# Side-chain substitutions in a minibinder for a putative phage head-tail adaptor

Target, a putative phage head-tail adaptor (possibly one domain of it): MADNRSAGSLYYKVALYKREMVSDGMGNEVGQWVEQFQTRAEFIHLRGGESVLAARLQGKHTQVIRVRNSSNTRLISTDWMLRDVRTGKSFNIRDIEHEVNRQFISLTCESGVATG

Starting minibinder, 93 residues: HSSREEFKRELIDLISQLFLGVDFPSLEEEDKIVDTAMKAWDDEGADFDKTIEEVRRLIEEFERNNPKEAAIIRARREDFLRRAREIFDRLRQ

In silico complex, binder last:
């Protein structure tokens, strides 16, 4: 039985950011990414049709990022941004799936987030 | 792809299993466990039994600081420590 894979896949670190609107002191509101927390994560490579479809439709790389379910990660919403701590690569969060056993949360993300 | 990297990867996986479904420890606190075990890996003459006891104490501290969720960790702690030792022994030699 080779299906019982180790969960050592949560090897990477990601930082989660919430966009907060703040005054610039000149009558404008500007968005500012504010780090909420960091956590370990698995970067899951999409296989087959999902990866191909995402690339064709948007010209962007789709990345599923999986984290432990916690009081922090349950706060994540699709208007947050995620950054890979080691590389600095940023991801837009398009979808959030709470796995049925409540142990993990899977985030469907897109690289190259430009949500200024 | 060294055996050091493999040990670290498998250790982080065990830590994730240990704390599955609970809100503690923080990332920095998890890293104390990782750093303690990796120090033992890097020290050729390290007494891993002492390392296991140090890691046990760290986990027990997390339990004391987080009593509402501690029972889950307490039920898993000794299995985690046994498996961490088995991985260390397997990959070290």
């Amino acid at each position: 039985m080779a299906d019982n894979r180790s969960a050592g896949s949560l090897y990477y670190k990601v930082a989660l950011y919430k966009r907060e609107m703040v005054s610039d002191g000149m009558g404008n509101e500007v968005g500012q990414w504010v780090e909420q927390f960091q956590t370990r994560a698995e970067f899951i490579h999409l296989r087959g049709g999902e990866s191909v479809l995402a690339a064709r439709l948007q010209g962007k790389h789709t990345q599923v990022i999986r984290v432990r379910n916690s009081s922090n990660t349950r706060l994540i919403s699709t208007d947050w941004m995620l950054r890979d701590v080691r590389t600095g690569k940023s991801f837009n969060i398009r979808d959030i799936e709470h796995e049925v056993n409540r142990q993990f949360i899977s985030l469907t993300c897109e690289s190259g987030v430009a949500t200024g | 792809h060294s055996s050091r990297e493999e040990f670290k990867r498998e250790l982080i996986d065990l830590i994730s299993q240990l704390f599955l479904g609970v809100d503690f420890p923080s990332l920095e606190e998890e890293d104390k466990i990782v750093d303690t075990a990796m120090k033992a890996w890097d020290d050729e003459g390290a007494d891993f039994d002492k390392t296991i006891e140090e890691v046990r104490r760290l986990i027990e501290e997390f339990e004391r600081n987080n009593p509402k969720e501690a029972a889950i960790i307490r039920a898993r702690r000794e299995d985690f420590l046994r498996r961490a030792r088995e991985i260390f022994d397997r990959l070290r030699q």

The target site combines a basic patch (Lys13, Arg40, Arg68), the aromatic rings of Tyr11 and Phe104, accessible backbone at Ala7, Gly8 and Leu10, and a polar loop (Asn69 to Ser71) leading toward Arg74. The binder meets it with helix 1, helix 2 and the loop between them.

All structures and effects on binding here are computed predictions, not measurements. Each trial makes one substitution in the parent sequence, the best design so far.

## The connecting loop and helix 2

Q: What does D23L do in the binder's loop?

A: It comes out behind in the prediction. Asp23 hydrogen-bonds to target Ser71 and forms a salt bridge with target Arg74. Leucine's side chain can do neither, and the variant cannot be placed reliably on the target.

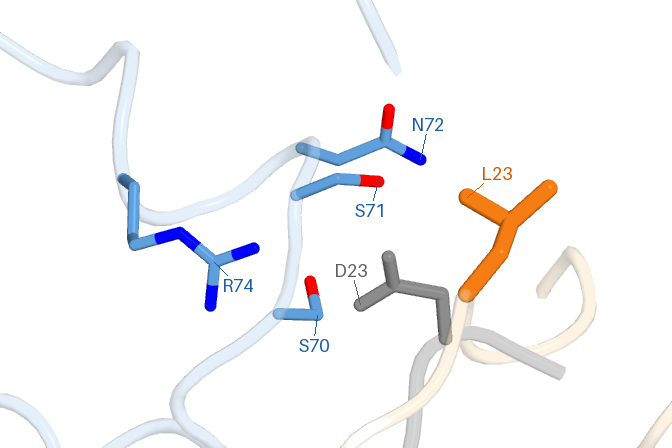
D23L with target Ser70, Ser71, Asn72 and Arg74; close-ups show the old side chain in gray, the new in orange and target residues in blue. Dashes in these pictures mark polar contacts in a single prediction; the discussion ignores those that don't recur across predictions.

Q: How does D23H fare at the same position?

A: The prediction puts it far behind, with no dependable binding pose. Histidine can form hydrogen bonds but is bulkier and lacks the negative charge, suggesting that polarity alone is insufficient beside target Arg74.

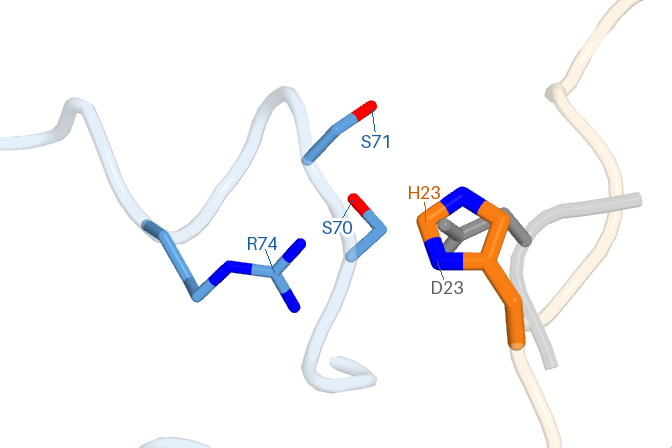
D23H with target Ser70, Ser71 and Arg74.

Q: What happens with L27E in helix 2?

A: This variant comes out behind. Leu27 rests against target Lys13, Gln38 and Arg40, while the glutamate variant's placement is uncertain. Despite the nearby positive charges, this spot may favor nonpolar contact with the stems of those long side chains.

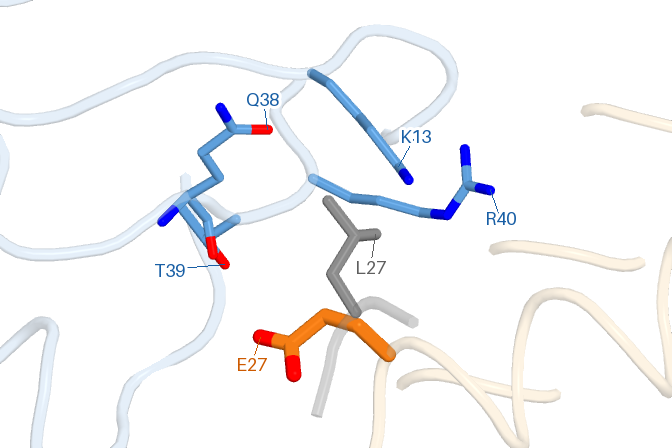
L27E with target Lys13, Gln38, Thr39 and Arg40.

## Helix 1 and the adjoining loop

Q: Where does S16N, in helix 1, leave the design?

A: Ahead in the prediction, so S16N joins the parent sequence. Ser16 only grazes target Leu10 and Arg68, whereas Asn16 sits against Leu10 and hydrogen-bonds to its backbone. The amide's longer reach probably explains the gain, even though binder Lys8 loses contact with target Tyr11.

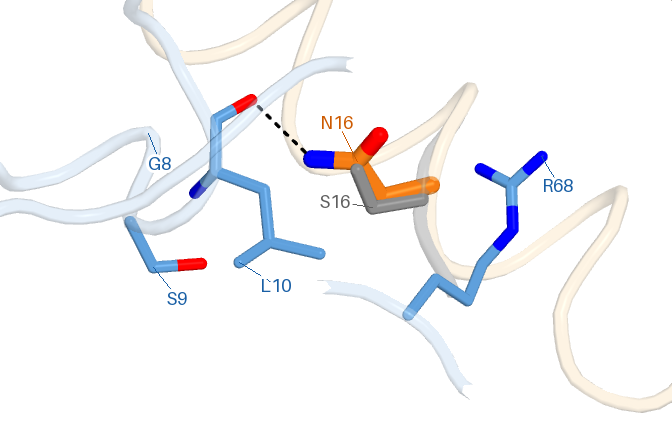
S16N with target Gly8, Ser9, Leu10 and Arg68.

Q: With Asn16 present, what does D23L do?

A: It falls far behind, and no reliable pose emerges. The substitution again removes the carboxylate that links the loop to target Ser71 and Arg74.

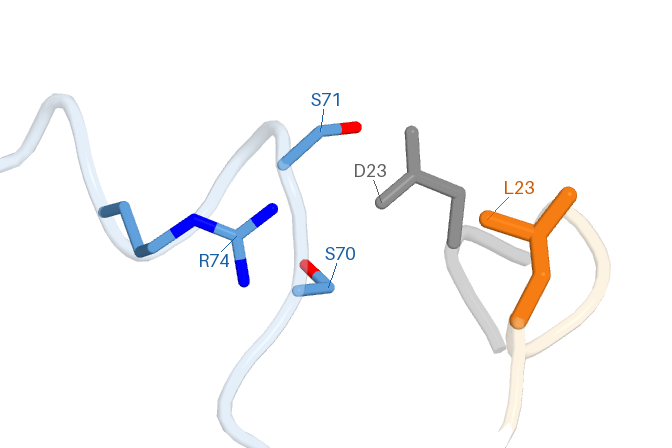
D23L with target Ser70, Ser71 and Arg74.

Q: How does R9V in helix 1 compare?

A: It comes out behind the parent sequence. Arg9 lies against target Tyr11. Valine keeps that contact and adds target Gly8, and binder Lys8 returns to Tyr11, so the contacts do not explain the setback.

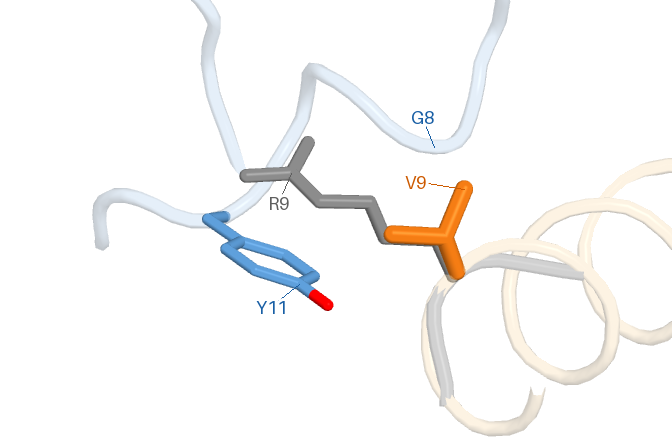
R9V with target Gly8 and Tyr11, the old binder superimposed on the new pose.

Q: What follows from F24G in the loop?

A: The variant comes out ahead, and F24G is carried forward. Phe24 has no consistent target contact, and Gly24 only brushes target Arg68. Glycine may let the loop settle more comfortably, but the contacts offer little explanation.

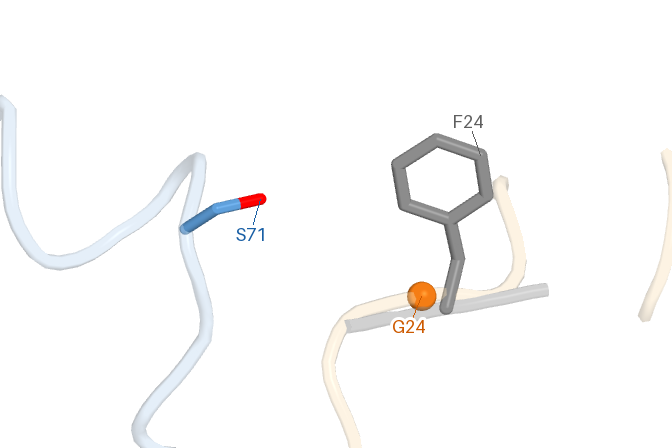
F24G with target Ser71.

Q: How does D23L fare next to Gly24?

A: Far behind in the prediction. Leu23 does lie against target Ser70, Ser71 and Arg74, but aspartate's hydrogen bond and salt bridge are gone, and binder Leu20 loses target Arg68. Nonpolar contact seems a poor replacement here.

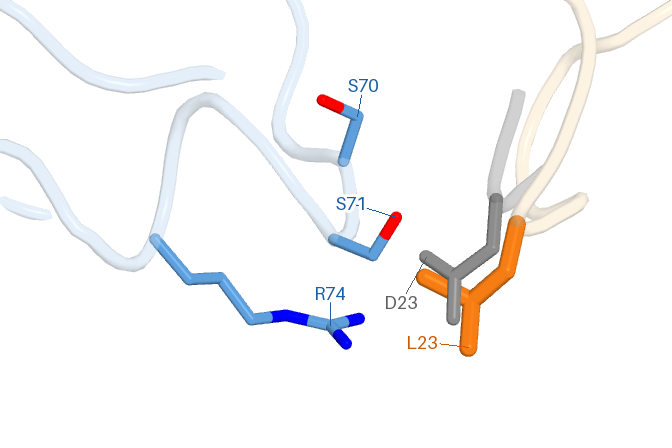
D23L with target Ser70, Ser71 and Arg74.

Q: What does E5Q do early in helix 1?

A: It comes out about level and is not kept. In this parent sequence Glu5 only skims target Tyr11, so there is probably little to lose when Gln5 makes no lasting contact. Binder Asn16 gains a hydrogen bond to the target's Ala7 backbone without evident benefit.

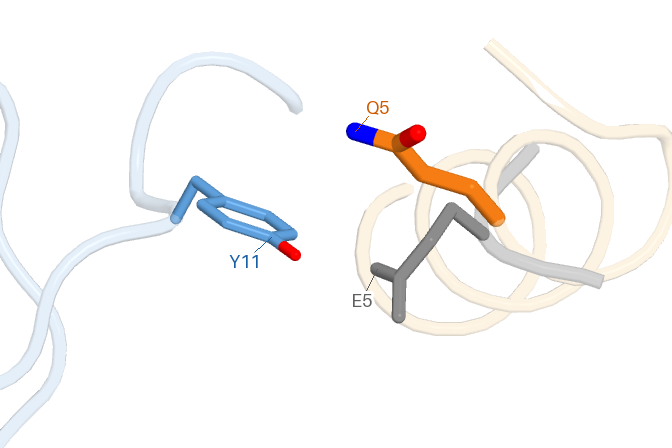
E5Q with target Tyr11.

## Facing the basic patch

Q: What is the effect of I12D in helix 1?

A: The design drops behind. Ile12 nestles against target Tyr11 and Arg40. Aspartate trades this for a salt bridge with Arg40, and binder Glu30 gains one there too. The hydrophobic contact appears to be worth more than the added charge pairs.

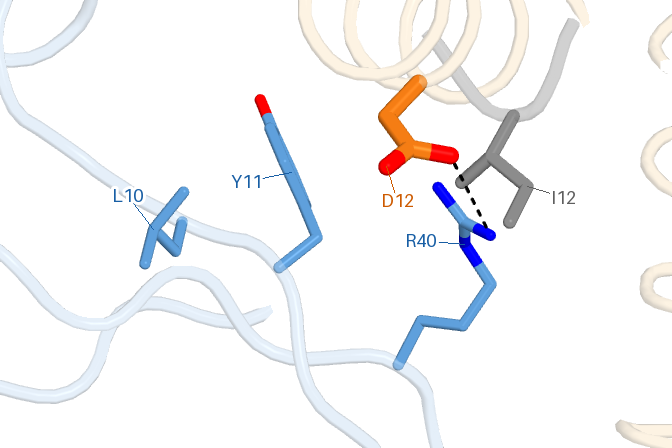
I12D with target Leu10, Tyr11 and Arg40.

Q: And D31Q in helix 2?

A: It comes out far behind. Asp31 forms salt bridges with target Lys13 and Arg40, while neutral glutamine manages only a hydrogen bond to Arg40. The lost charge is the likely cause.

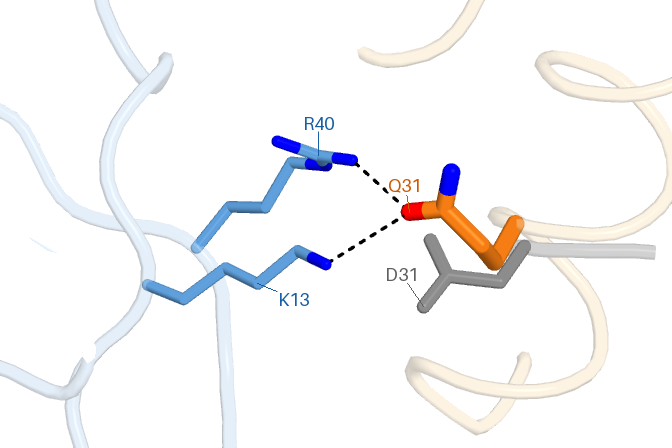
D31Q with target Lys13 and Arg40.

Q: How does the neighboring substitution E30W fare?

A: The prediction places it far behind, without a trustworthy pose. Glu30 forms a salt bridge with target Arg68. Tryptophan cannot supply that charge, and its bulk may also be hard to accommodate.

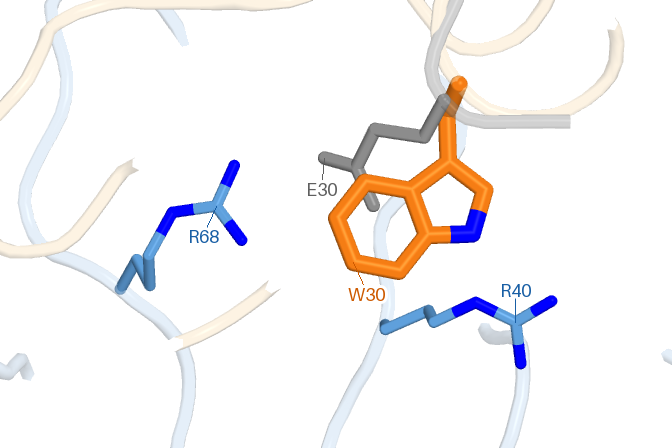
E30W with target Arg40 and Arg68, the variant superimposed on the earlier design's pose.

## Around the edges of the interface

Q: What does S3P do at the start of helix 1?

A: It comes out ahead and enters the parent sequence. Neither serine nor proline makes steady contact with the target, so the contacts give no reason. Proline often suits a helix's first turn and may help organize this one.

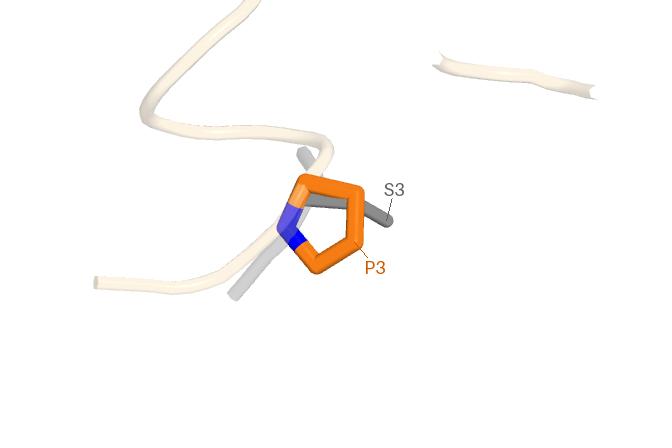
S3P, with no target residue near enough to draw.

Q: What about E54R in helix 3?

A: The prediction is essentially unchanged, and Glu54 stays. Neither side chain engages the target consistently, which probably explains why reversing the charge matters so little.

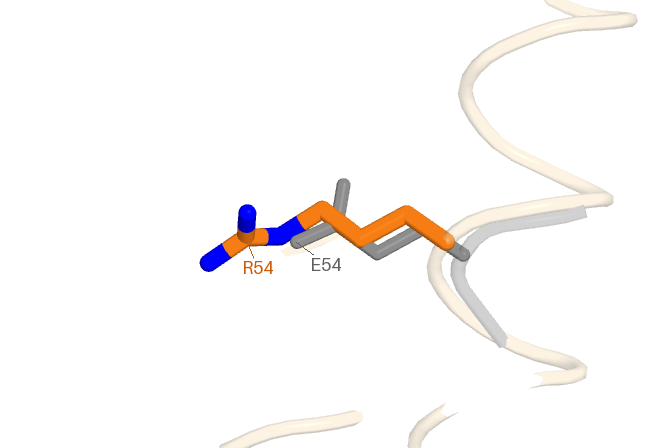
E54R, with no target residue near enough to draw.

## Along the loop and helix 1

Q: With Pro3 in place, where does D23L land?

A: Far behind the parent sequence. Leucine merely brushes target Asn69, Ser70, Ser71 and Arg74, where aspartate bonds to the Ser71 backbone and pairs with Arg74. Binder Lys8 regains target Tyr11, evidently without making up the loss.

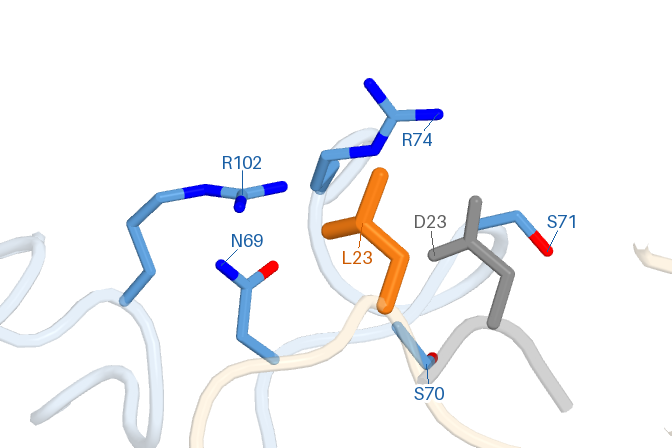
D23L with target Asn69, Ser70, Ser71, Arg74 and Arg102.

Q: How does D13Y in helix 1 compare?

A: It roughly ties and is not carried forward. Both residues lie against target Gly8, but only aspartate hydrogen-bonds to its backbone. That bond may be dispensable, or the ring's contact may offset it.

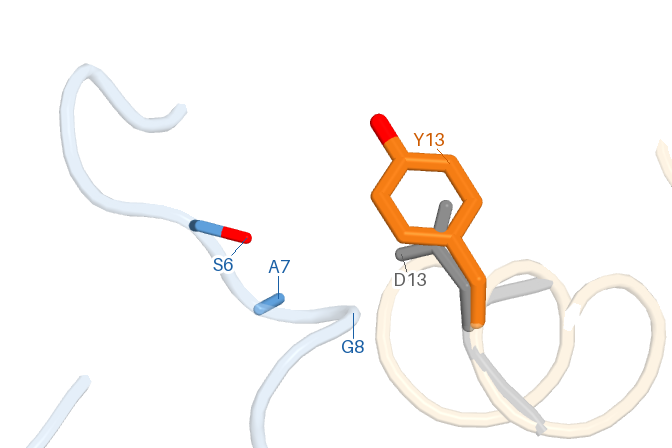
D13Y with target Ser6, Ala7 and Gly8.

Q: What happens with V22T in the loop?

A: It comes out behind. Val22 grazes target Asn69 and Ser70, and threonine also grazes target Arg68. Binder Asp23 and Glu30 gain contacts elsewhere, but Arg68 loses its contact with binder Leu20 and its salt bridge with Glu30, which may account for the result.

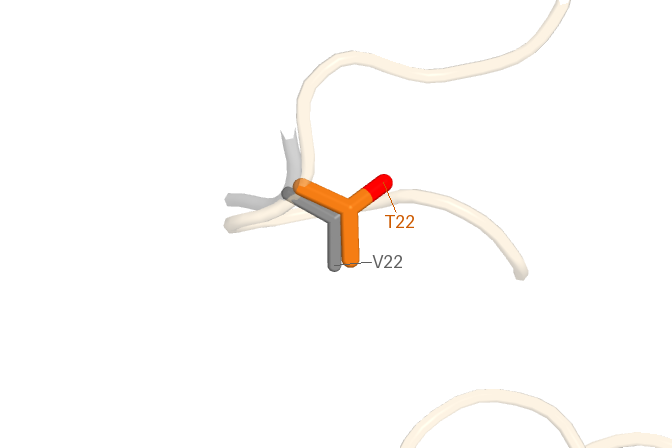
V22T, with no target residue near enough to draw.

Q: What does P25E do in the same loop?

A: It lands behind in the prediction. Pro25 lightly touches target Arg68, while glutamate skims target Phe37 and Asn72. Binder Gly24 and Ser26 gain hydrogen bonds to target Ser71 and Arg68 respectively, and target Arg40 gains binder Glu30 but loses Ile12. That loss, or the loss of proline's rigidity, may outweigh the additions.

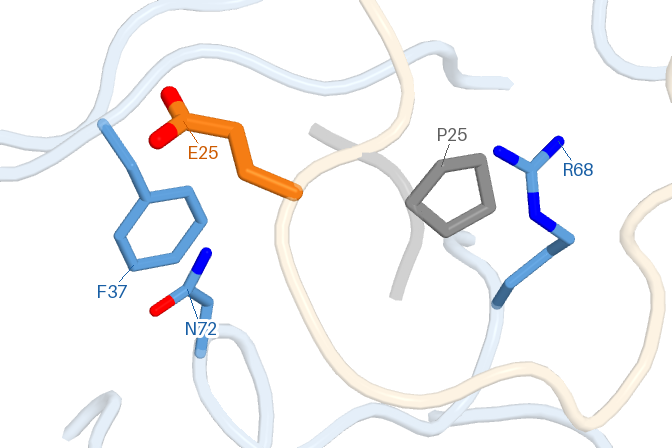
P25E with target Phe37, Arg68 and Asn72.

## The whole interface

The best design carries S3P, S16N and F24G: HSPREEFKRELIDLINQLFLGVDGPSLEEEDKIVDTAMKAWDDEGADFDKTIEEVRRLIEEFERNNPKEAAIIRARREDFLRRAREIFDRLRQ

It comes out far ahead of the starting design, and its interface is predicted with confidence.

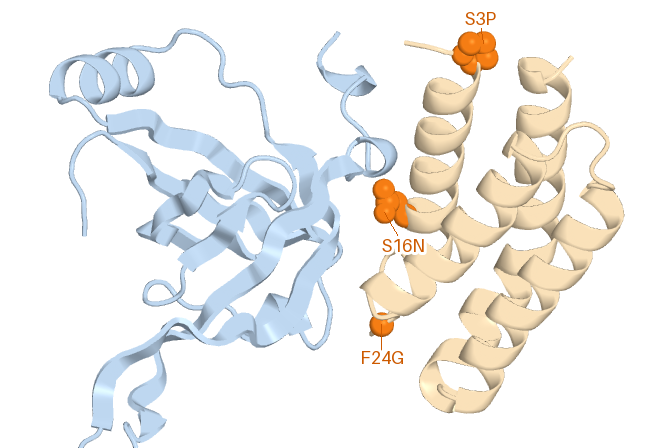
The final complex, with the target pale blue, the binder pale orange and side chains that differ from the start as orange spheres.

The predictions favor acidic binder residues at particular places: Asp23 for target Ser71 and Arg74, Glu30 for target Arg68, and Asp31 for target Lys13 and Arg40. Alongside these they favor hydrophobic side chains, with Ile12 against target Tyr11 and Arg40, and Leu27 against target Lys13, Gln38 and Arg40. Binder Leu20 covers target Arg68, Gln103 and Phe104, though no trial tests it.

At binder position 16 they prefer asparagine to serine; in the final model it hydrogen-bonds to target Arg68 and to the backbone of Ala7 and Leu10. They also prefer Pro3, Arg9, Val22, Gly24 and Pro25 in the binder to the alternatives tried, for less certain reasons.

The predictions argue against replacing the salt-bridging acids with neutral residues, and against turning positions 12 or 27 acidic simply because the nearby target surface is basic.